# Mutating a nanobody against a cyanobacterial transcriptional regulator

Target, a putative transcriptional regulator from Cyanophyceae: MRLTTRATYSIRALLDLAMLGQVASVRAIAERQQIPAPYLEKLLIELRQAGLVCSQRGAQGGYRLARAPRRIPISAILAAVGESLDPLPAERAGAQQEGSADGLDWVTEALWRRIAQRVEQVLEETTLEDLYFDARSWQAAQSQGGGFVV

Starting nanobody (VHH): DVQLVESGGGLVQPGGSLRLSCAASGFTFSDYAMSWFRQAPGKEREFIGAITSGNGRTYYAVSEKGRFTISRDNSKNTLYLQMNSLRPEDTAVYYCAADNLGSGYDLGPPRIYWGQGTLVTVSS

Structure prediction before any mutation:
């Protein structure tokens, strides 16, 4: 089970903005996070359309967060870029098919739904603020004067 | 006018304990994530840990190995650092910081406010 490239880059971009705390250009974010700038620009448009970032014009233009990091759950980031995280899709876990006579397919489907609900709950409860402090904790462990490492 | 004042530093023997306090004023304390940093002589300032504004989760530098505990009392606008099993290597100036991550997404005042620090010396 892995985050997609779209999800990973979107989280990195928003985390970069949270670490910076001010407006940043697409080029600056892309350079810091080692994301191809054209790809990042497309993601930032999607994130803006979902209300997670604001754009600003002018010589000091770019993007900034539109909400406090504590109000940006990971589930909102995934939704903004059209991603979902499903550990075992119902179809691959013996999901909704013509049911068996003994109902065991229903039991395995119910198990799958419990797992999926737990994953969704984690994505909703975890916020960009949580990731910010996870990153700060990791930087400190590796710090000999370093910055954020991707 | 934002103000952070650390206290509780001093001289302690190896193996001892200290509790540092950071008194905050000039902002809505409960809206800010709060952090502890330290700076040993000749070294870069390093992150010790933080406590979030909303859910009160604590985060520690992975290297801390459980000797330090961060807490806050929003009714007293005070951040705490309990340090146990102190070693000479813990000798440093300890700083608290207020991080505006919890209060908003607007382009406002500087995000991080720093205290002036309190000296902790661990020596026999």
């Amino acid at each position: 089970m892995r985050l997609t490239t779209r999800a990973t880059y979107s989280i990195r971009a928003l985390l970069d903005l949270a670490m910076l705390g001010q407006v940043a250009s697409v080029r600056a974010i892309a350079e810091r996070q080692q994301i191809p700038a054209p790809y990042l620009e497309k993601l930032l448009i999607e994130l803006r359309q979902a209300g997670l970032v604001c754009s600003q014009r002018g010589a000091q233009g770019g993007y900034r967060l539109a909400r406090a990091p504590r109000r940006i759950p990971i589930s909102a980031i995934l939704a903004a870029v059209g991603e979902s995280l499903d550990p075992l899709p119902a179809e691959r876990a013996g999901a909704q098919q013509e049911g068996s006579a003994d109902g065991l397919d229903w039991v395995t489907e119910a198990l799958w739904r419990r797992i999926a609900q737990r994953v969704e709950q984690v994505l909703e409860e975890t916020t960009l603020e949580d990731l910010y402090f996870d990153a700060r904790s990791w930087q400190a462990a590796q710090s000999q004067g370093g910055g954020f490492v991707v | 006018d934002v103000q952070l004042v650390e206290s509780g530093g001093g001289l302690v023997q190896p193996g001892g304990s200290l509790r540092l306090s950071c008194a905050a004023s000039g902002f809505t304390f409960s809206d800010y994530a709060m952090s502890w940093f330290r700076q040993a002589p000749g070294k870069e300032r390093e992150f010790i840990g933080a406590i979030t504004s909303g859910n009160g989760r604590t985060y520690y530098a992975v290297s801390e190995k459980g000797r330090f505990t961060i807490s806050r009392d929003n009714s007293k606008n005070t951040l705490y650092l309990q340090m146990n099993s102190l070693r000479p290597e813990d000798t440093a100036v300890y700083y608290c910081a207020a991080d505006n991550l919890g209060s908003g997404y607007d382009l406002g005042p500087p995000r991080i406010y720093w205290g002036q620090g309190t000296l902790v010396t661990v020596s026999s």

The site centers on a helical stretch of the target. Binder residues A33, A50, T52, Y59 and L101 gather around target F133, while binder R57 and D99 form salt bridges with target D130 and R136, respectively. The binder's framework contributes too, laying F47 against target R136, S137 and A140.

The structures and binding outcomes here are all predictions, with no experimental measurements behind them. Residues are numbered sequentially along each chain, not by an antibody scheme. Each step mutates the incumbent, the best design so far, and is compared with it.

## Step 1: A33Y/S35M/R57Y/Y105F

A33Y/S35M/R57Y/Y105F is predicted to diminish binding. No reliable pose emerges. Crowding of target F133 by binder Y33, or loss of the salt bridge to target D130, could be responsible, but the effects cannot be separated. The starting design remains the incumbent.

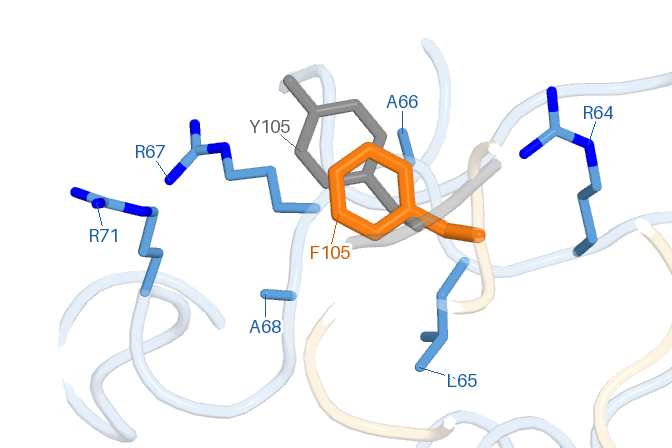
Y105F near target residues R64 to A68, with the old side chain gray, the new one orange and the target's residues blue. The close-ups each come from a single predicted structure, whose polar contacts are dashed; the description keeps to bonds found in a majority of the models.

## Step 2: D99F

With D99F, predicted affinity rises. This CDR3 position gives up a hydrogen bond to target Y132 and a salt bridge to target R136, and instead packs against both residues and target F133. An aromatic ring plausibly suits this patch better than a carboxylate, which is costly to strip of water. Binder D31 also gains a salt bridge to target R70. D99F is carried forward.

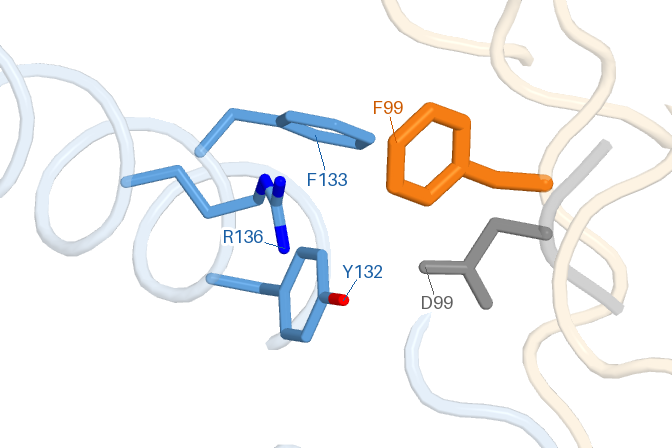
D99F beside target Y132, F133 and R136.

## Step 3: I112E

The calculation disfavors I112E. The CDR3 isoleucine rests against target V150, whereas glutamate finds no lasting partner, and binder F99 loses its packing with target Y132 and R136. These losses may outweigh the new contacts of binder F37 and F47 with target R136. The incumbent stays.

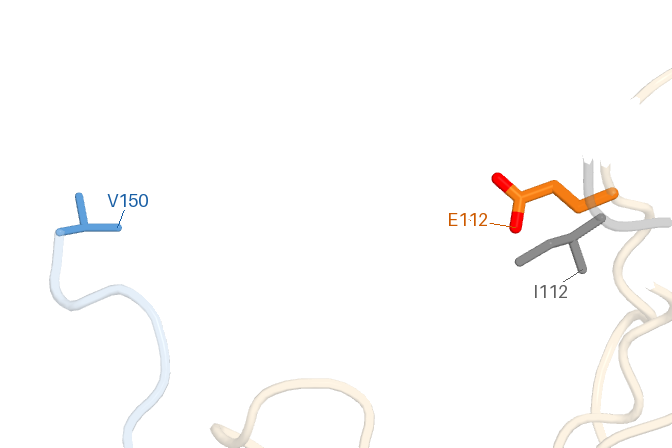
I112E with target V150.

## Step 4: Y59F/F99M/G104E

Predicted affinity falls sharply with Y59F/F99M/G104E. Binder F59 keeps the tyrosine's packing but lacks the hydroxyl that bonds to target D130. Binder M99 no longer reaches target R136, and binder E104 makes no stable contact. The pose also shifts, and the salt bridge to target R70 disappears. No single mutation can be blamed, and all are discarded.

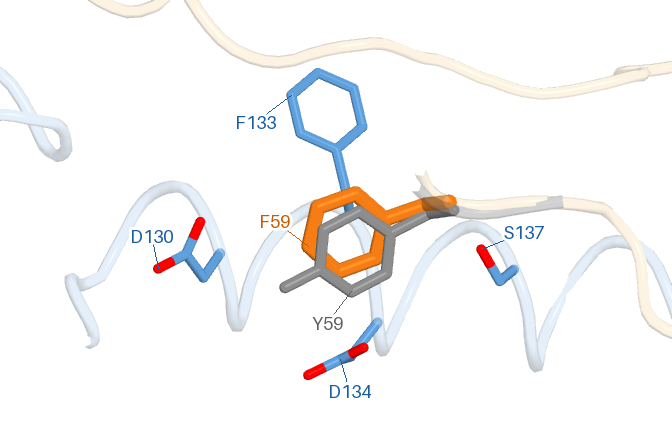
Y59F among target D130, F133, D134 and S137.

## Step 5: D106S

D106S is predicted to be very harmful. Neither side chain has a steady hold on the target, so direct contacts do not explain the result. Elsewhere, binder D31 parts from target R70 and binder Y105 from target R64, which may reflect a change in CDR3 shape. The binder keeps D106.

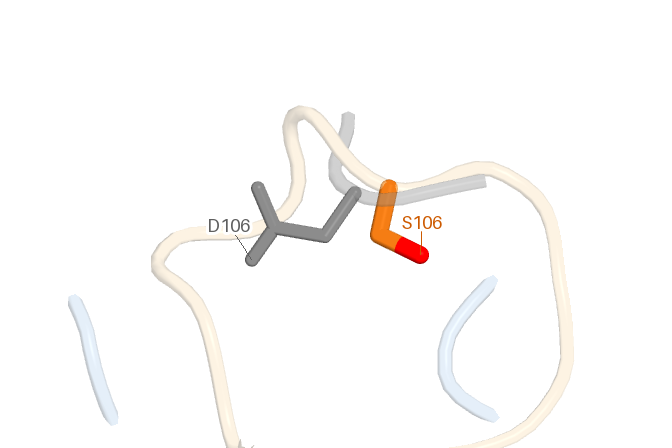
D106S, with no target residue close enough to draw.

## Step 6: R57N/Y105S/G108E/I112E

Together, R57N/Y105S/G108E/I112E are predicted to boost binding. Binder N57 trades a salt bridge with target D130 for a hydrogen bond, binder S105 still touches target R64, and binder E108 gains a salt bridge to target R71. The pose shifts, bringing binder L101 against target E129 and leaving binder F99 packed only against target F133.

The whole set enters the incumbent, including I112E, which is disfavored alone and again loses its contact with target V150. A favored combination does not show that each member helps.

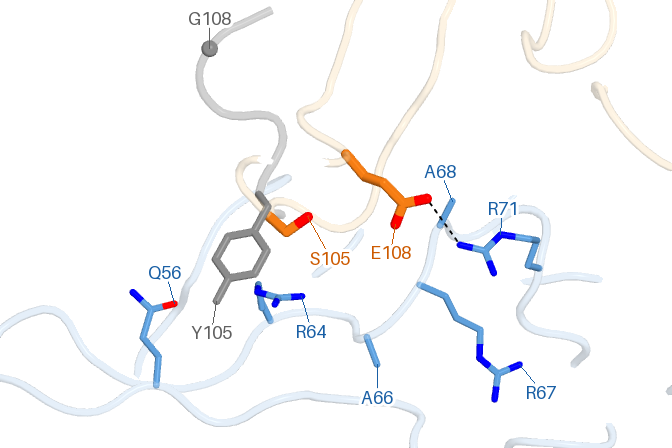
Y105S and G108E near target R64, R67 and R71.

## Step 7: S53R/G54Y/F99L

S53R/G54Y/F99L is strongly disfavored by the calculation. In CDR2, S53 hydrogen-bonds to target E129 through both backbone and side chain. Arginine bonds instead to the backbone of target R70, bringing like charges together, which is probably a poor exchange. Binder Y54 finds no steady partner, while binder L99 lies against target Y132 and F133. The incumbent is unchanged.

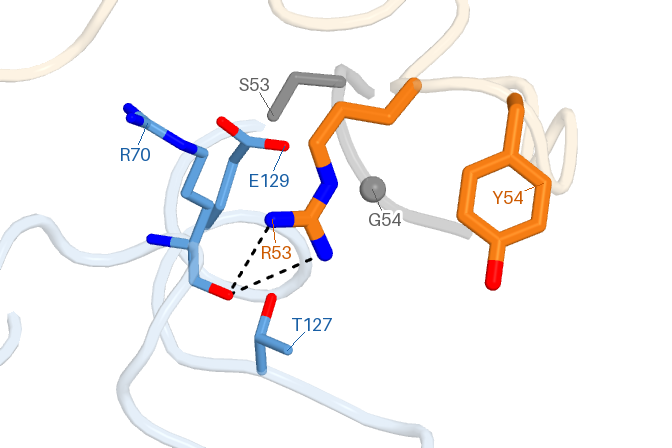
S53R and G54Y with target R70, T127 and E129.

## Step 8: G54V/L107D/E108D

The calculation favors G54V/L107D/E108D. Binder V54 packs against target R70, using a side chain that glycine lacks, and binder A33 gains contact with target E129. Binder D107, like the leucine before it, has no stable contact, and the shorter D108 loses the salt bridge to target R71. The added packing may outweigh that loss, although valine is not tested alone. This variant becomes the incumbent.

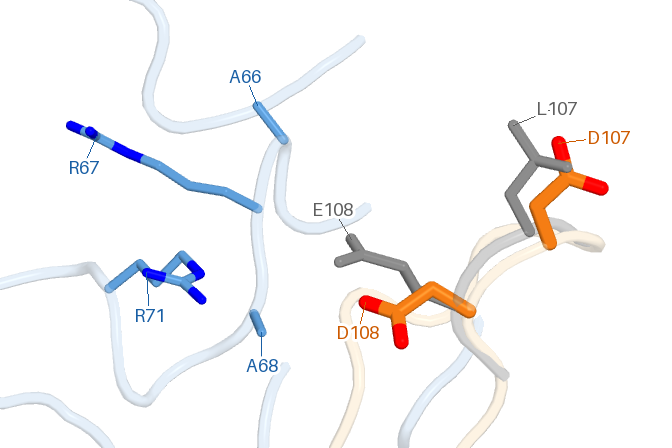
L107D and E108D near target A66, R67, A68 and R71.

## Step 9: D31T/A33D/S53R/S103R

D31T/A33D/S53R/S103R is predicted to diminish binding greatly. The complex cannot be modelled with confidence, so any explanation rests on the old contacts. Binder D33 would put a negative charge beside target E129, and binder R103 a positive one beside target R67. The serine that bonds to target E129 is also gone. The set is dropped.

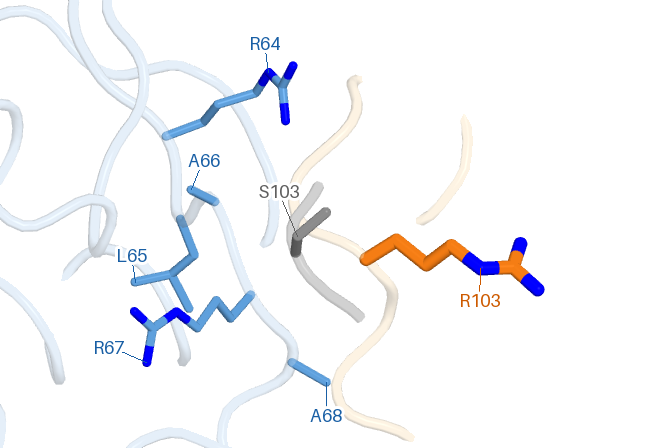
S103R alongside target residues R64 to A68.

## Step 10: N55R/N57R/G102F/S103E

Predicted affinity falls with N55R/N57R/G102F/S103E. Binder R57 forms salt bridges with target E125 and D130, and binder F102 spreads along target L65 to A68. However, binder R55 loses the asparagine's hydrogen bond to the backbone of target E125, and binder E103 loses the serine's packing with target L65 and R67. The contacts alone do not show why the losses prevail. The incumbent holds.

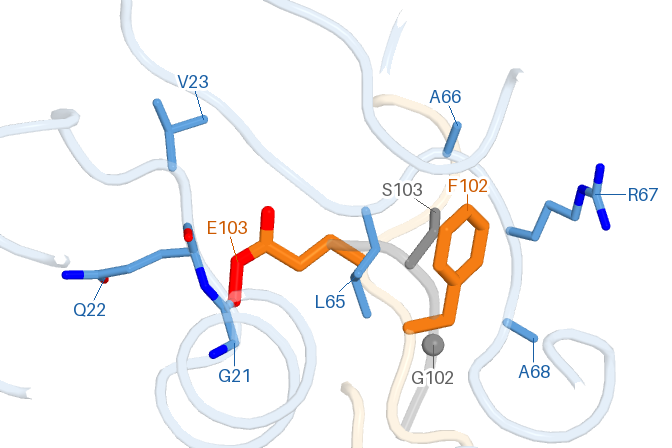
G102F and S103E near target G21 and L65 to A68.

## Step 11: A50T/V54Y/N55H/Y59N

The calculation heavily disfavors A50T/V54Y/N55H/Y59N. It yields no dependable pose. In the incumbent, all the replaced residues touch the target: binder A50 sits against target F133, for example, and binder Y59 covers target D130, F133 and D134. Enlarging the alanine while removing the tyrosine ring may spoil this fit, though the other mutations could contribute. None is kept.

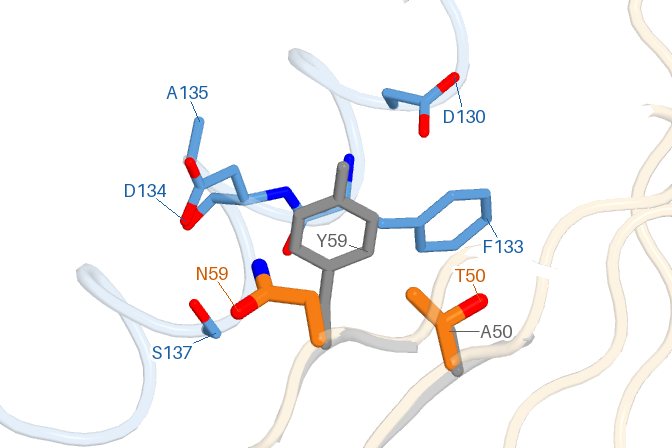
Y59N and A50T laid onto the incumbent's pose, near target D130, F133 and D134.

## Step 12: L101V

L101V alone is predicted to be very harmful. The CDR3 leucine nestles among target P69, E129 and Y132. Valine keeps target P69 and Y132 but touches F133 in place of E129, while binder A33, F37 and F47 each lose packing. Both side chains are hydrophobic, so leucine's longer reach and different branching probably matter. Leucine stays.

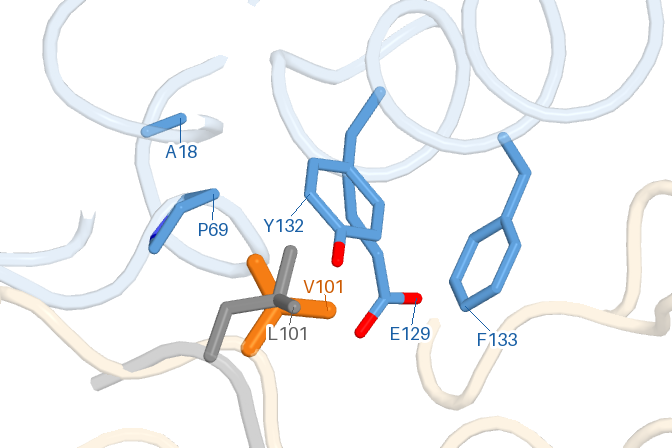
L101V among target P69, E129, Y132 and F133.

## Step 13: S105E

S105E is predicted to diminish binding. Glutamate preserves the packing against target R64 and adds a salt bridge to it, but binder N100 loses its hydrogen bond to target R70. Salt bridges compete with water, and this one may not repay the disturbance elsewhere in CDR3. The incumbent retains serine.

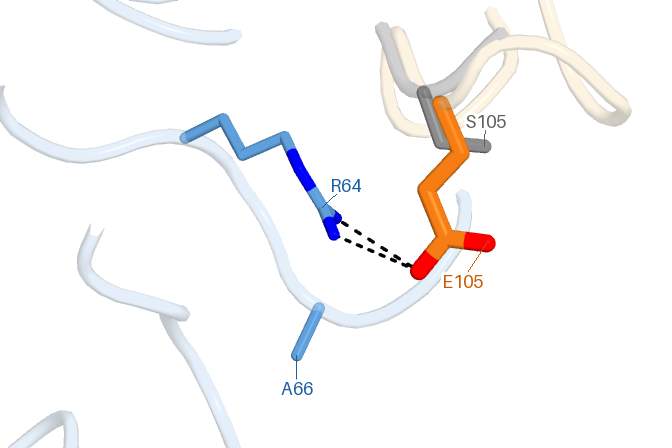
S105E beside target R64 and A66.

## Step 14: S53N/L101A/D108V

With S53N/L101A/D108V, predicted affinity falls steeply. The binder's placement becomes uncertain. Binder D108 only grazes target A68 in the incumbent, so likelier causes are trimming binder L101 to a methyl group and disturbing the hydrogen bonds from binder S53 to target E129. The variant is set aside.

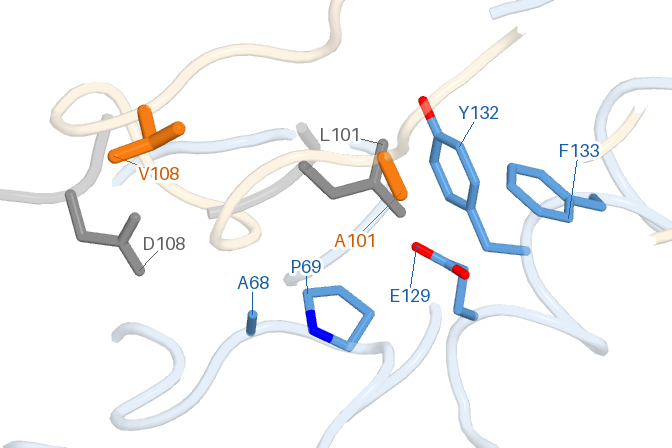
L101A and D108V with target A68, P69, E129, Y132 and F133.

## Step 15: A33K/T52R/G102F

A33K/T52R/G102F is predicted to be highly harmful. No trustworthy pose is found. In the incumbent, binder A33 and T52 lie against target E129 and D130, respectively. Positive charges might seem to suit these acids, but lysine and arginine may be too long for the space. The effect of G102F cannot be separated, and the incumbent stands.

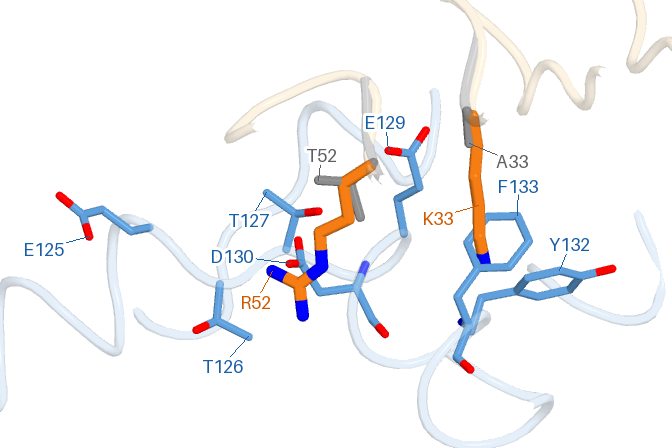
A33K and T52R laid onto the incumbent's pose, near target E129, D130 and F133.

## Step 16: S53Q

The calculation strongly disfavors S53Q. Glutamine still hydrogen-bonds to target E129 and adds packing with target R70, but the backbone hydrogen bond is lost. Binder D31, A33 and T52 also lose contacts. This suggests that the small serine lets CDR2 sit close to the target, and it is retained.

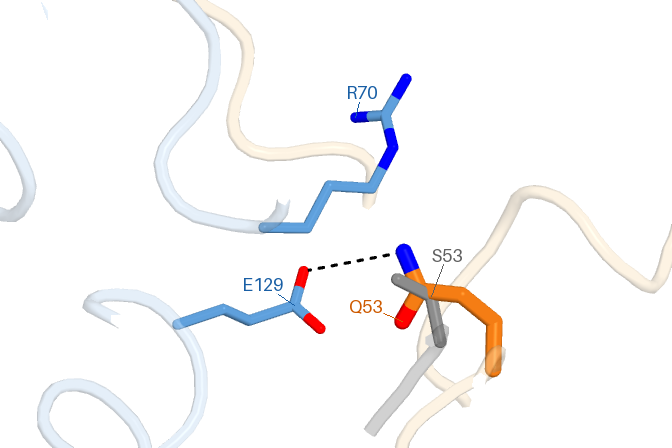
S53Q with target R70 and E129.

## Step 17: S103Y

S103Y is predicted to diminish binding severely. The CDR3 serine touches target L65 and R67, whereas tyrosine contacts the whole target stretch from R64 to A68. The contacts do not explain the drop, though the ring might strain the binder's loop. The mutation is not adopted.

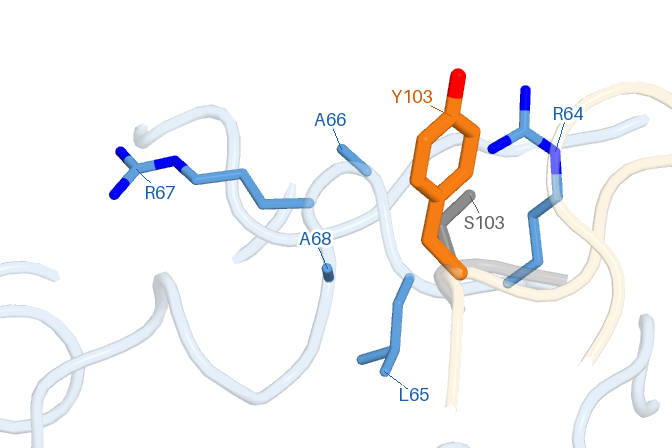
S103Y alongside target residues R64 to A68.

## The final design: G54V/R57N/D99F/Y105S/L107D/G108D/I112E

The incumbent from step 8 is the best overall. Its interface is modelled with confidence, and its predicted binding is far better than the starting design's.

Final sequence: DVQLVESGGGLVQPGGSLRLSCAASGFTFSDYAMSWFRQAPGKEREFIGAITSVNGNTYYAVSEKGRFTISRDNSKNTLYLQMNSLRPEDTAVYYCAAFNLGSGSDDDPPREYWGQGTLVTVSS

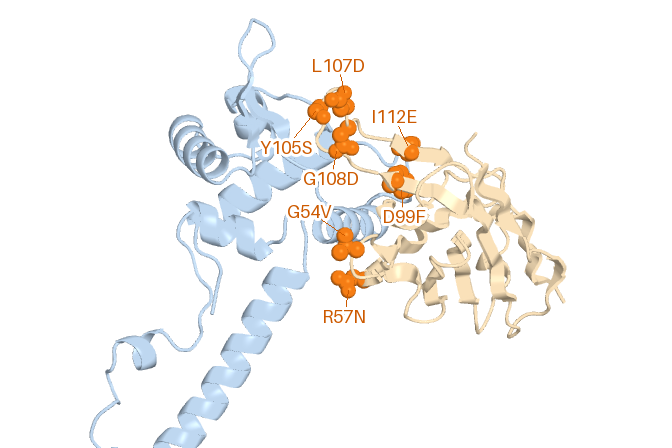
The whole final complex, with the target pale blue, the binder pale orange and the side chains that differ from the start as orange spheres.

## What this target wants from a binder

The predictions favor hydrophobic cover around target F133, supplied by binder A33, F47, A50, Y59 and F99, with binder L101 reaching target P69 and Y132. Single mutations give the clearest evidence: phenylalanine is favored over aspartate at binder position 99, and leucine over valine at 101.

Along the target's E125, E129 and D130, the favored design uses compact, neutral hydrogen bonders: binder N55, S53 and N57, respectively. Of these, only serine is tested alone. Binder V54 against target R70 is favored as part of a combination, and single mutations support keeping binder S103, S105 and D106.

The predictions argue against enlarging binder positions 53 and 103 or shortening 101. Less directly, they discourage bulk or charge at 33, larger residues at 50 and 52, and replacing Y59. Extra contacts and salt bridges do not reliably raise predicted affinity, so preserving the close fit around target E129 and F133 comes first.